Nanobody changes against 2-C-methyl-D-erythritol 2,4-cyclodiphosphate synthase

This site on bacterial 2-C-methyl-D-erythritol 2,4-cyclodiphosphate synthase mixes charged side chains, leucines and exposed backbone across helices and loops. A binder must cover the nonpolar patches while compensating polar groups for the water they lose.

Target: MIKVAIGQDSHRFEPEGSGKKLVLGGITIDGCPGLEGNSDADVVLHALTNAVSGITCVNILGEVADRMCREGITDSRAYLREALRHMKKEARILHVSISIEALRPKLSPHIERMRTSLAGLLGIEPGSIGITATTGEGLTEFGKGNGIFCTVILTADVPAE

Starting nanobody: QVQLQESGGGLVQAGGSLRLSCAASGRTISTFVYGWFRQAPGKEREFVAAVDDILGKTYNADSVKGRFTISRDNAKNTVSLQMNSLKPEDTAVYYCAATREEKLELENVDYWGQGTQVTVSS

Backbone model:
Amino acid sequence: MIKVAIGQDSHRFEPEGSGKKLVLGGITIDGCPGLEGNSDADVVLHALTNAVSGITCVNILGEVADRMCREGITDSRAYLREALRHMKKEARILHVSISIEALRPKLSPHIERMRTSLAGLLGIEPGSIGITATTGEGLTEFGKGNGIFCTVILTADVPAE
Amino acid sequence: QVQLQESGGGLVQAGGSLRLSCAASGRTISTFVYGWFRQAPGKEREFVAAVDDILGKTYNADSVKGRFTISRDNAKNTVSLQMNSLKPEDTAVYYCAATREEKLELENVDYWGQGTQVTVSS
Repeated sequence: MIKVAIGQDSHRFEPEGSGKKLVLGGITIDGCPGLEGNSDADVVLHALTNAVSGITCVNILGEVADRMCREGITDSRAYLREALRHMKKEARILHVSISIEALRPKLSPHIERMRTSLAGLLGIEPGSIGITATTGEGLTEFGKGNGIFCTVILTADVPAE
Repeated sequence: QVQLQESGGGLVQAGGSLRLSCAASGRTISTFVYGWFRQAPGKEREFVAAVDDILGKTYNADSVKGRFTISRDNAKNTVSLQMNSLKPEDTAVYYCAATREEKLELENVDYWGQGTQVTVSS
């Protein structure tokens, strides 16, 4: 049975000089402030985690992830893993479509690295992960450079039970 | 499918060292926990060590603490087991293993390697 889910997330940038690193899609990107949050604030992994929760109907971001974070687990890959373990073992992720709205950083040089990182986290081919980016012509707070917004659409083949 | 292939086994004198390597190929899954089990003749397969790259944690069975060190090489997509101060009771077939669960346990292993023989002589 084919199931489709959507996930979203957004974060503000840290103040200039905070020293927090920017992590997107499991990779560190230099030359841009990190995102605010108690975790590494990887907005791409957060949106992906929410999309997985849309398939499993088990929410991870929120109470579960906040508890993990208070216990010192701030790597968003751990939140994604927690969501993935609720998928049936026979289920297969078929395709992931990712849309990012941001003025900064410039994302095109990093897309291939993000696709490879995400493919490894999900156990699928990089060719099954599409990433697009837009500034939205500066019409939003994200397009004005105040934060990053990410939407993920995920398609899975889930065994009927 | 994750495919696991061990290497580095062999014959070594007691007190010596050996380094096992496990290459993960096919669809490598970086959210998995990887590690090693071993099985001595006539005994049940037992946990040796594991590495959780996401949490930055390693785990060792009590019988090998201080002697064996597990590590992961992300560039080569390999998991290694450095075995020092080897004893005859370390003689076993060593199996690479991977799980989707948070902790590597015999009942939750999703993928096994074929095993590599380690023999420690007096």

All structures and binding outcomes here are computed, not measured. Numbering is sequential along each chain, and residues belong to the binder unless marked as the target's. Each trial alters the template, the best design so far.

1. R27 forms a salt bridge with target E125, I29 touches target G123, and I54 lies against target R77, A78 and R81. Do R27Y, I29T and I54D weaken or strengthen the predicted grip? They weaken it greatly. No reliable pose emerges, so lost charge pairing and nonpolar contact are only possible causes.

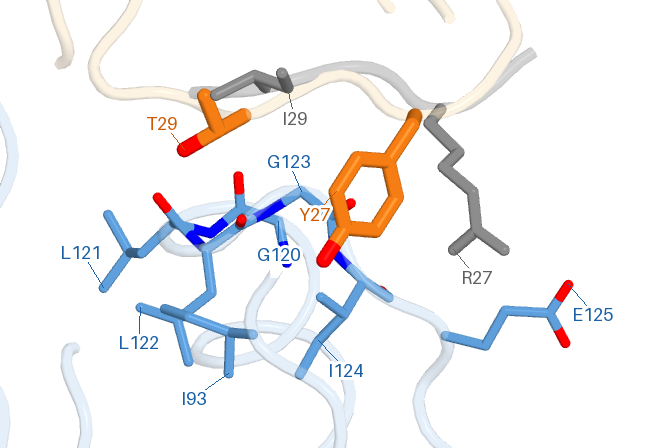
R27Y and I29T overlaid on the template's pose near target G123 and E125, with old side chains gray, new ones orange and target residues blue. Only one of the repeated predictions is pictured each time, with dashes for its possible hydrogen bonds; only those that persist from model to model count as bonds in the text.

2. V33 grazes target R81, I54 rests on the same helix, and R100 hydrogen-bonds to the backbone of target M87. Does the V33L, I54F, R100W variant lose predicted affinity? Yes, a great deal. It cannot be placed with confidence, perhaps because the bulkier side chains do not fit.

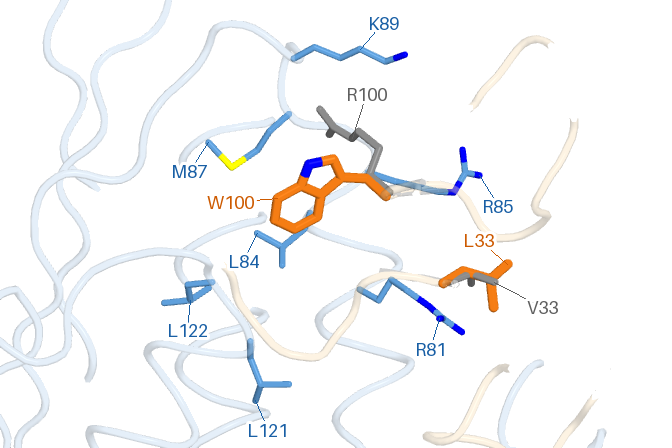
R100W and V33L overlaid on the template's pose near target R81, M87 and K89.

3. R27 pairs with target E125 and D110 with target K89, while E101 brushes target R85. Do R27L, E101I and D110N make a better, worse or equivalent binder? A worse one, by prediction. L27 and I101 make packing contacts, but both salt bridges vanish, as do hydrogen bonds from S30 and R100 to target backbone. The packing probably cannot repay these losses.

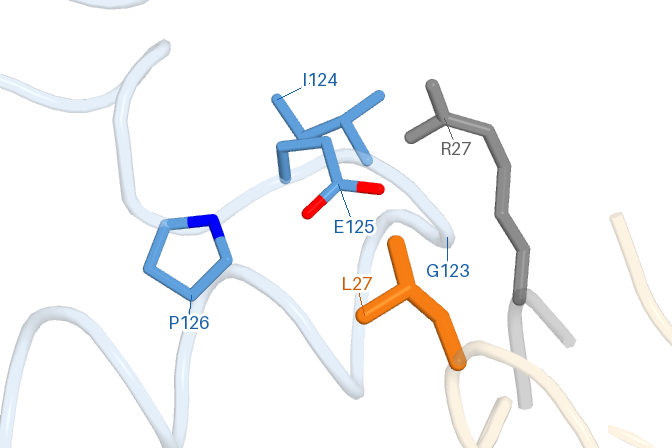
R27L beside target G123, I124 and E125.

4. L55 rests against target I73. Is L55F a help, a hindrance or neither? A large predicted hindrance. The ring may be hard to accommodate in this template, but there is no dependable pose to show why.

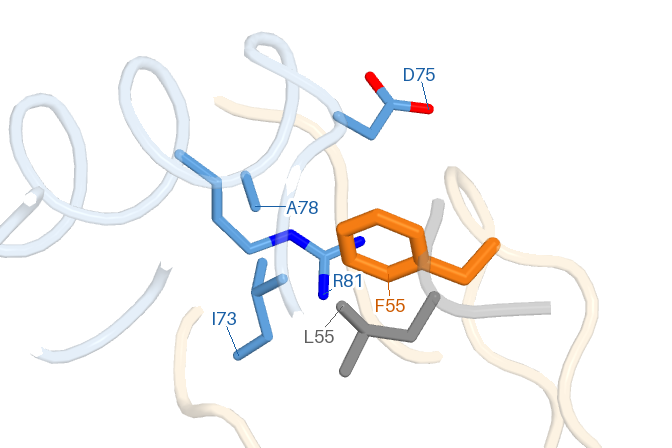
L55F near target I73, D75 and A78.

5. E102 sits near the like charge of target E82. Might E102K be expected to bind more poorly? Yes, much more poorly. K102 forms a salt bridge with target E82, but I29, S30 and T31 in the first binding loop, CDR1, each lose a contact. The new pair may pull that loop out of position.

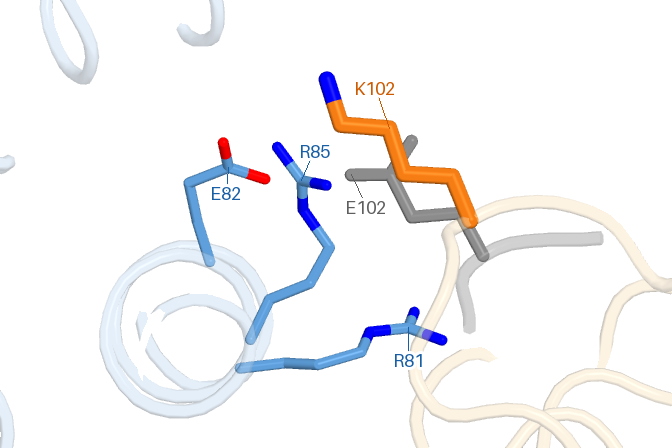
E102K near target R81, E82 and R85.

6. D53 skims target R77, R100 bonds to target M87, and D110 pairs with target K89. Do D53Q, R100F and D110F reduce the modelled hold? Yes, the hold is reduced. Q53 has no lasting contact, F100 lies against target R81, L84 and R85, and F110 meets target K89. The rings seem poor substitutes for the polar bonds.

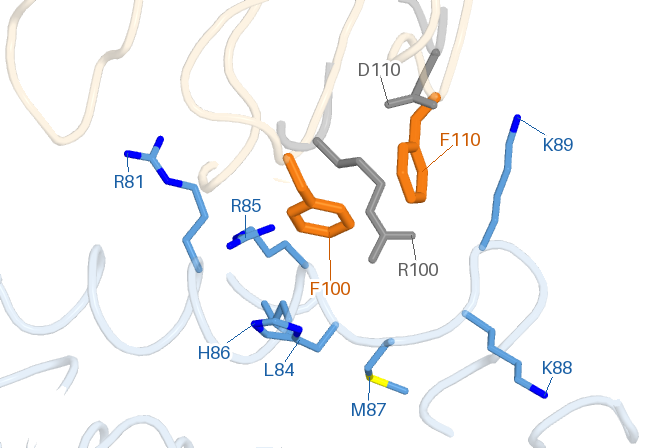
R100F and D110F near target R81, L84, R85 and K89.

7. E102 still lies near target E82. Does E102S weaken or strengthen the predicted grip? It strengthens it, and S102 enters the template. Serine only grazes target R81, so the gain probably comes from removing repulsion without adding a long, charged side chain.

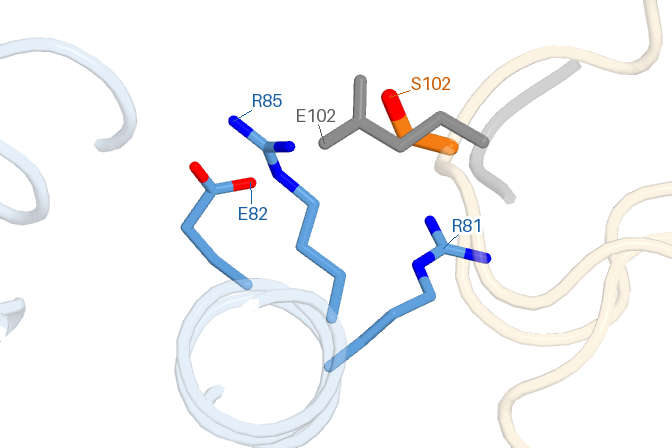
E102S near target R81, E82 and R85.

8. I54 touches target R77, A78 and R81, L55 meets target I73, and E101 now pairs with target R85. Does the I54L, L55F, E101D variant lose predicted affinity? No, it gains, and all three changes are kept. L54 touches target R77 and hydrogen-bonds to it through the binder's backbone, F55 settles against target D75 and A78, and D101 keeps the salt bridge. D110 trades its salt bridge with target K89 for a backbone hydrogen bond. No single change earns the credit, but trial 4 suggests that F55 depends on its surroundings.

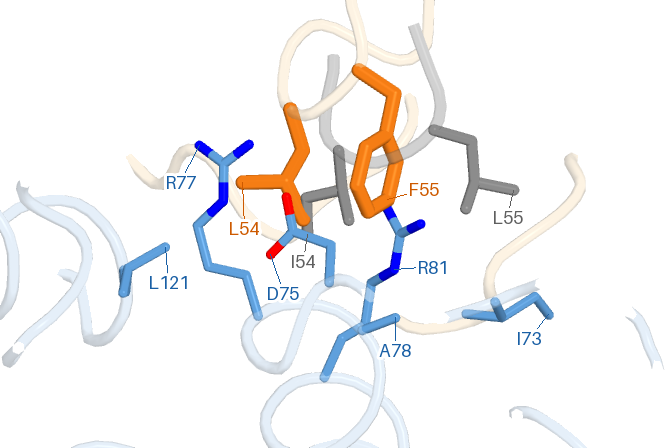
I54L and L55F near target D75, R77 and A78.

9. S30 hydrogen-bonds to the backbone of target G120, while F32 and E105 have no stable target contact. Are S30L, F32I and E105R a help, a hindrance or neither? A predicted help, and all three join the template. L30 keeps the bond between backbones and nestles against target G120, while T31 gains contact with target L84. Closer packing may explain the gain, though I32 and R105, still without steady partners, could act indirectly.

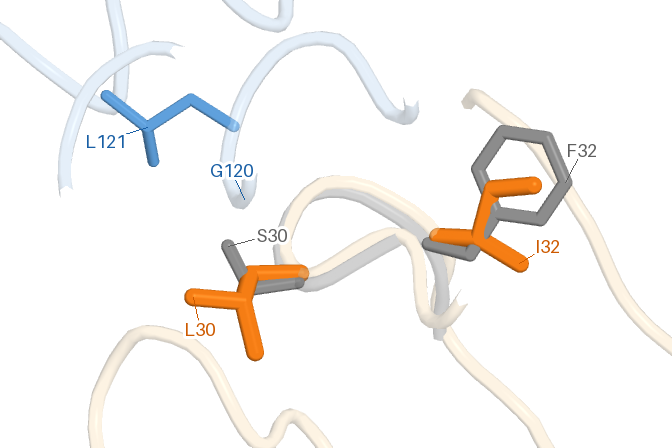
S30L and F32I with target G120 and L121.

10. T31 touches target R81, L84 and L121 and hydrogen-bonds to the last one's backbone. V33 brushes target R81, and F55 covers target D75 and A78. Might T31I, V33T and F55P be expected to impair binding? Yes, severely. No trustworthy pose results. Losing the hydroxyl, losing the ring or constraining the backbone with proline could each contribute.

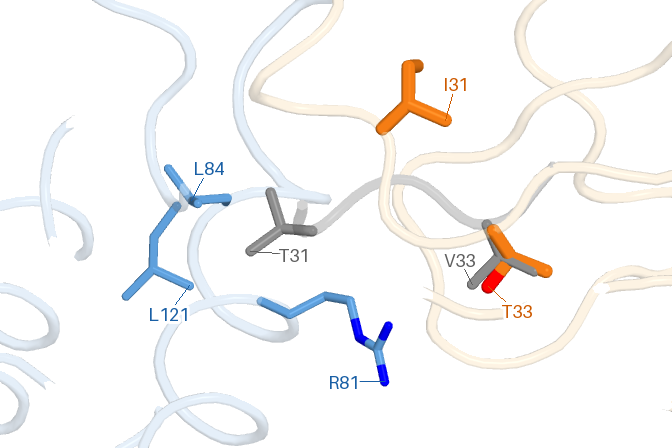
T31I and V33T overlaid on the template's pose near target R81, L84 and L121.

11. R27 pairs with target E125 and hydrogen-bonds to the backbone of target I124. Does R27H reduce the modelled hold? No, it is about the same, and the template keeps R27. Histidine touches target G123 and hydrogen-bonds to target E125, suggesting that another polar partner can replace the salt bridge.

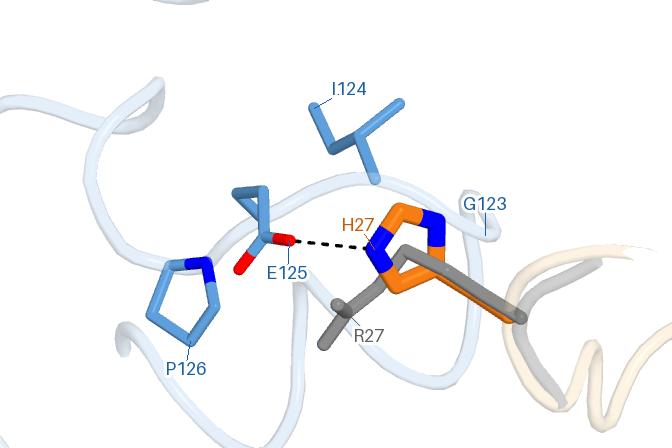
R27H beside target G123, I124 and E125.

12. I29 touches target G123, T31 bonds to target L121, and S102 skims target R81. Do I29V, T31F and S102R weaken or strengthen the predicted grip? They weaken it greatly. V29 makes only glancing contacts, F31 reaches further without the hydrogen bond, and R102 pairs with target E82 but nears the positive target R85. R27 also loses its packing, so CDR1 may be displaced.

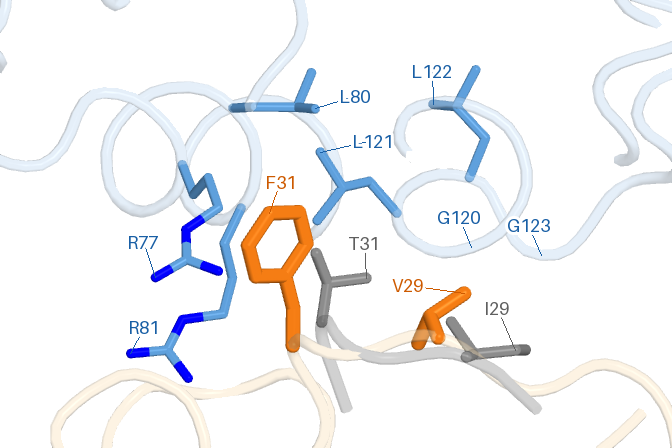
T31F and I29V near target R77, R81, L121 and G123.

13. F55 lies against target D75 and A78. Does F55H lose predicted affinity? Yes, affinity is lost. Histidine hydrogen-bonds to target R81 instead, which apparently does not make up for the nonpolar ring's packing.

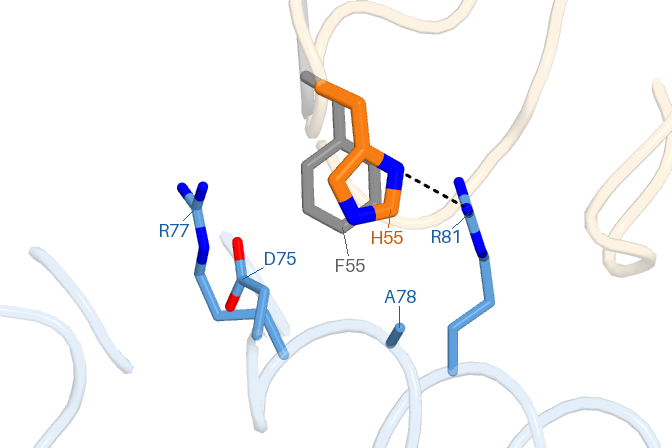
F55H near target D75, A78 and R81.

14. With F55 still covering target D75 and A78, is F55I better, worse or equivalent? It is predicted to bind worse. Isoleucine merely brushes target R81, and R27 loses its salt bridge with target E125. Shape seems to matter here as well as nonpolar character.

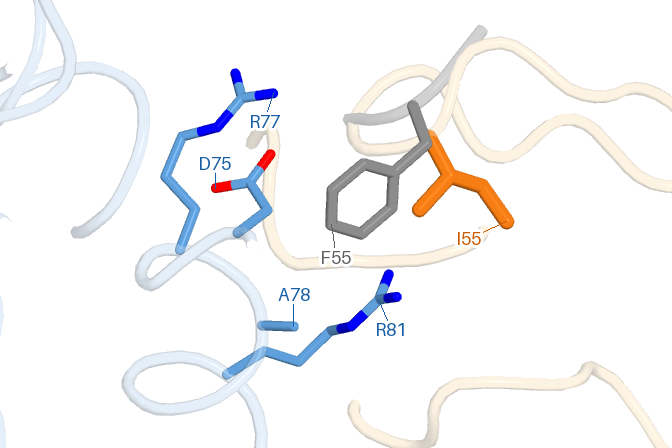
F55I near target D75, A78 and R81.

15. I29 meets target G123, R100 bonds to target M87, and both R100 and Y111 touch target K89. Are I29P, R100I and Y111K a help, a hindrance or neither? A large predicted hindrance. P29 contacts target L122 and G123, I100 retains only target R85, and K111 finds no steady partner. Although D110 regains its salt bridge, the losses around target M87 and K89 may outweigh it.

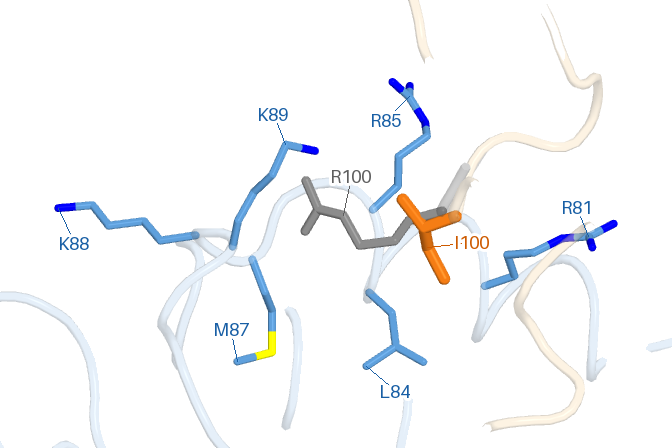
R100I near target R85, M87 and K89.

16. R27 pairs with target E125, F55 covers target D75 and A78, and Y111 touches target K89. Might R27A, F55Y and Y111K be expected to impair binding? Yes, severely. The pose is uncertain, possibly because all three binding loops are disturbed at once.

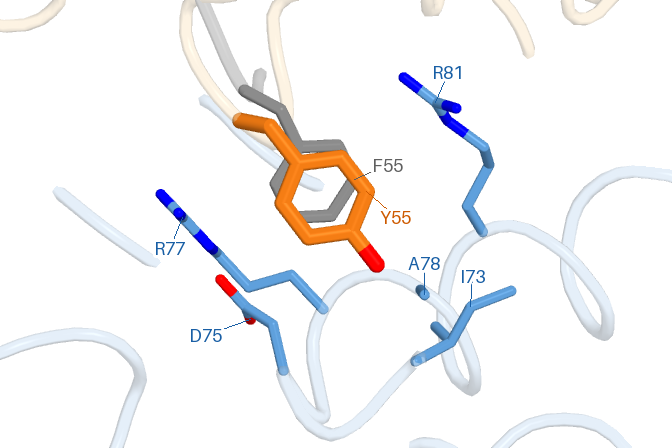
F55Y near target D75, R77 and A78.

17. T31 fits against target R81, L84 and L121, bonding to the last one's backbone. Does T31I reduce the modelled hold? Yes, sharply. Isoleucine touches the same residues but cannot supply the hydrogen bond, and R27, I29 and L54 each lose a contact, though L54 gains another. Threonine's hydroxyl and small size probably help seat the interface.

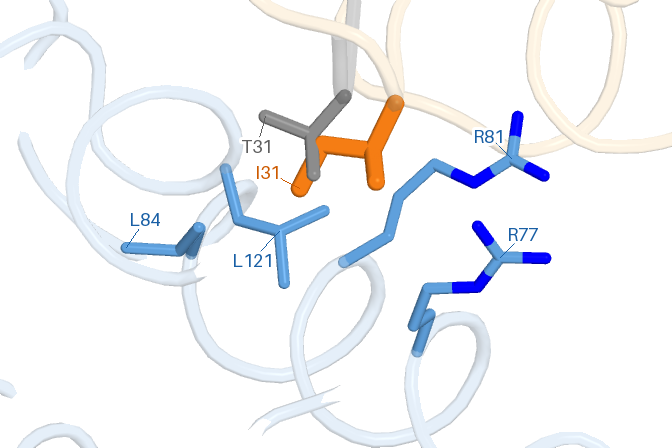
T31I near target R81, L84 and L121.

The best design comes from trial 9. It carries S30L, F32I, I54L, L55F, E101D, E102S and E105R, has a confidently modelled interface, and is predicted to bind far better than the start.

Final nanobody: QVQLQESGGGLVQAGGSLRLSCAASGRTILTIVYGWFRQAPGKEREFVAAVDDLFGKTYNADSVKGRFTISRDNAKNTVSLQMNSLKPEDTAVYYCAATRDSKLRLENVDYWGQGTQVTVSS

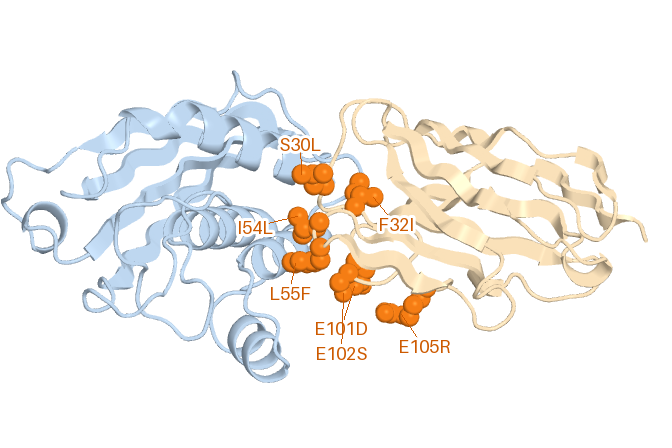
The final complex, with the target pale blue, the binder pale orange and changed side chains as orange spheres.

In CDR1, the predictions favor a small hydrogen-bonding threonine at 31 for the backbone of target L121, and arginine or histidine at 27 for target E125. Nonpolar I29 and L30 rest on target G123 and G120. In CDR2, the favored design pairs D52 with target R81 and sets L54 against target R77. In that setting, phenylalanine at 55 suits target D75 and A78 better than histidine or isoleucine. In CDR3, it keeps R100 bonded to the backbone of target M87, with D110 and Y111 against target K89, although no trial isolates these three.

At 102, the predictions prefer small, neutral serine to either charge. They argue against extra bulk at 31, against trading polar bonds for nonpolar contact, and against adding a salt bridge at the expense of contacts elsewhere.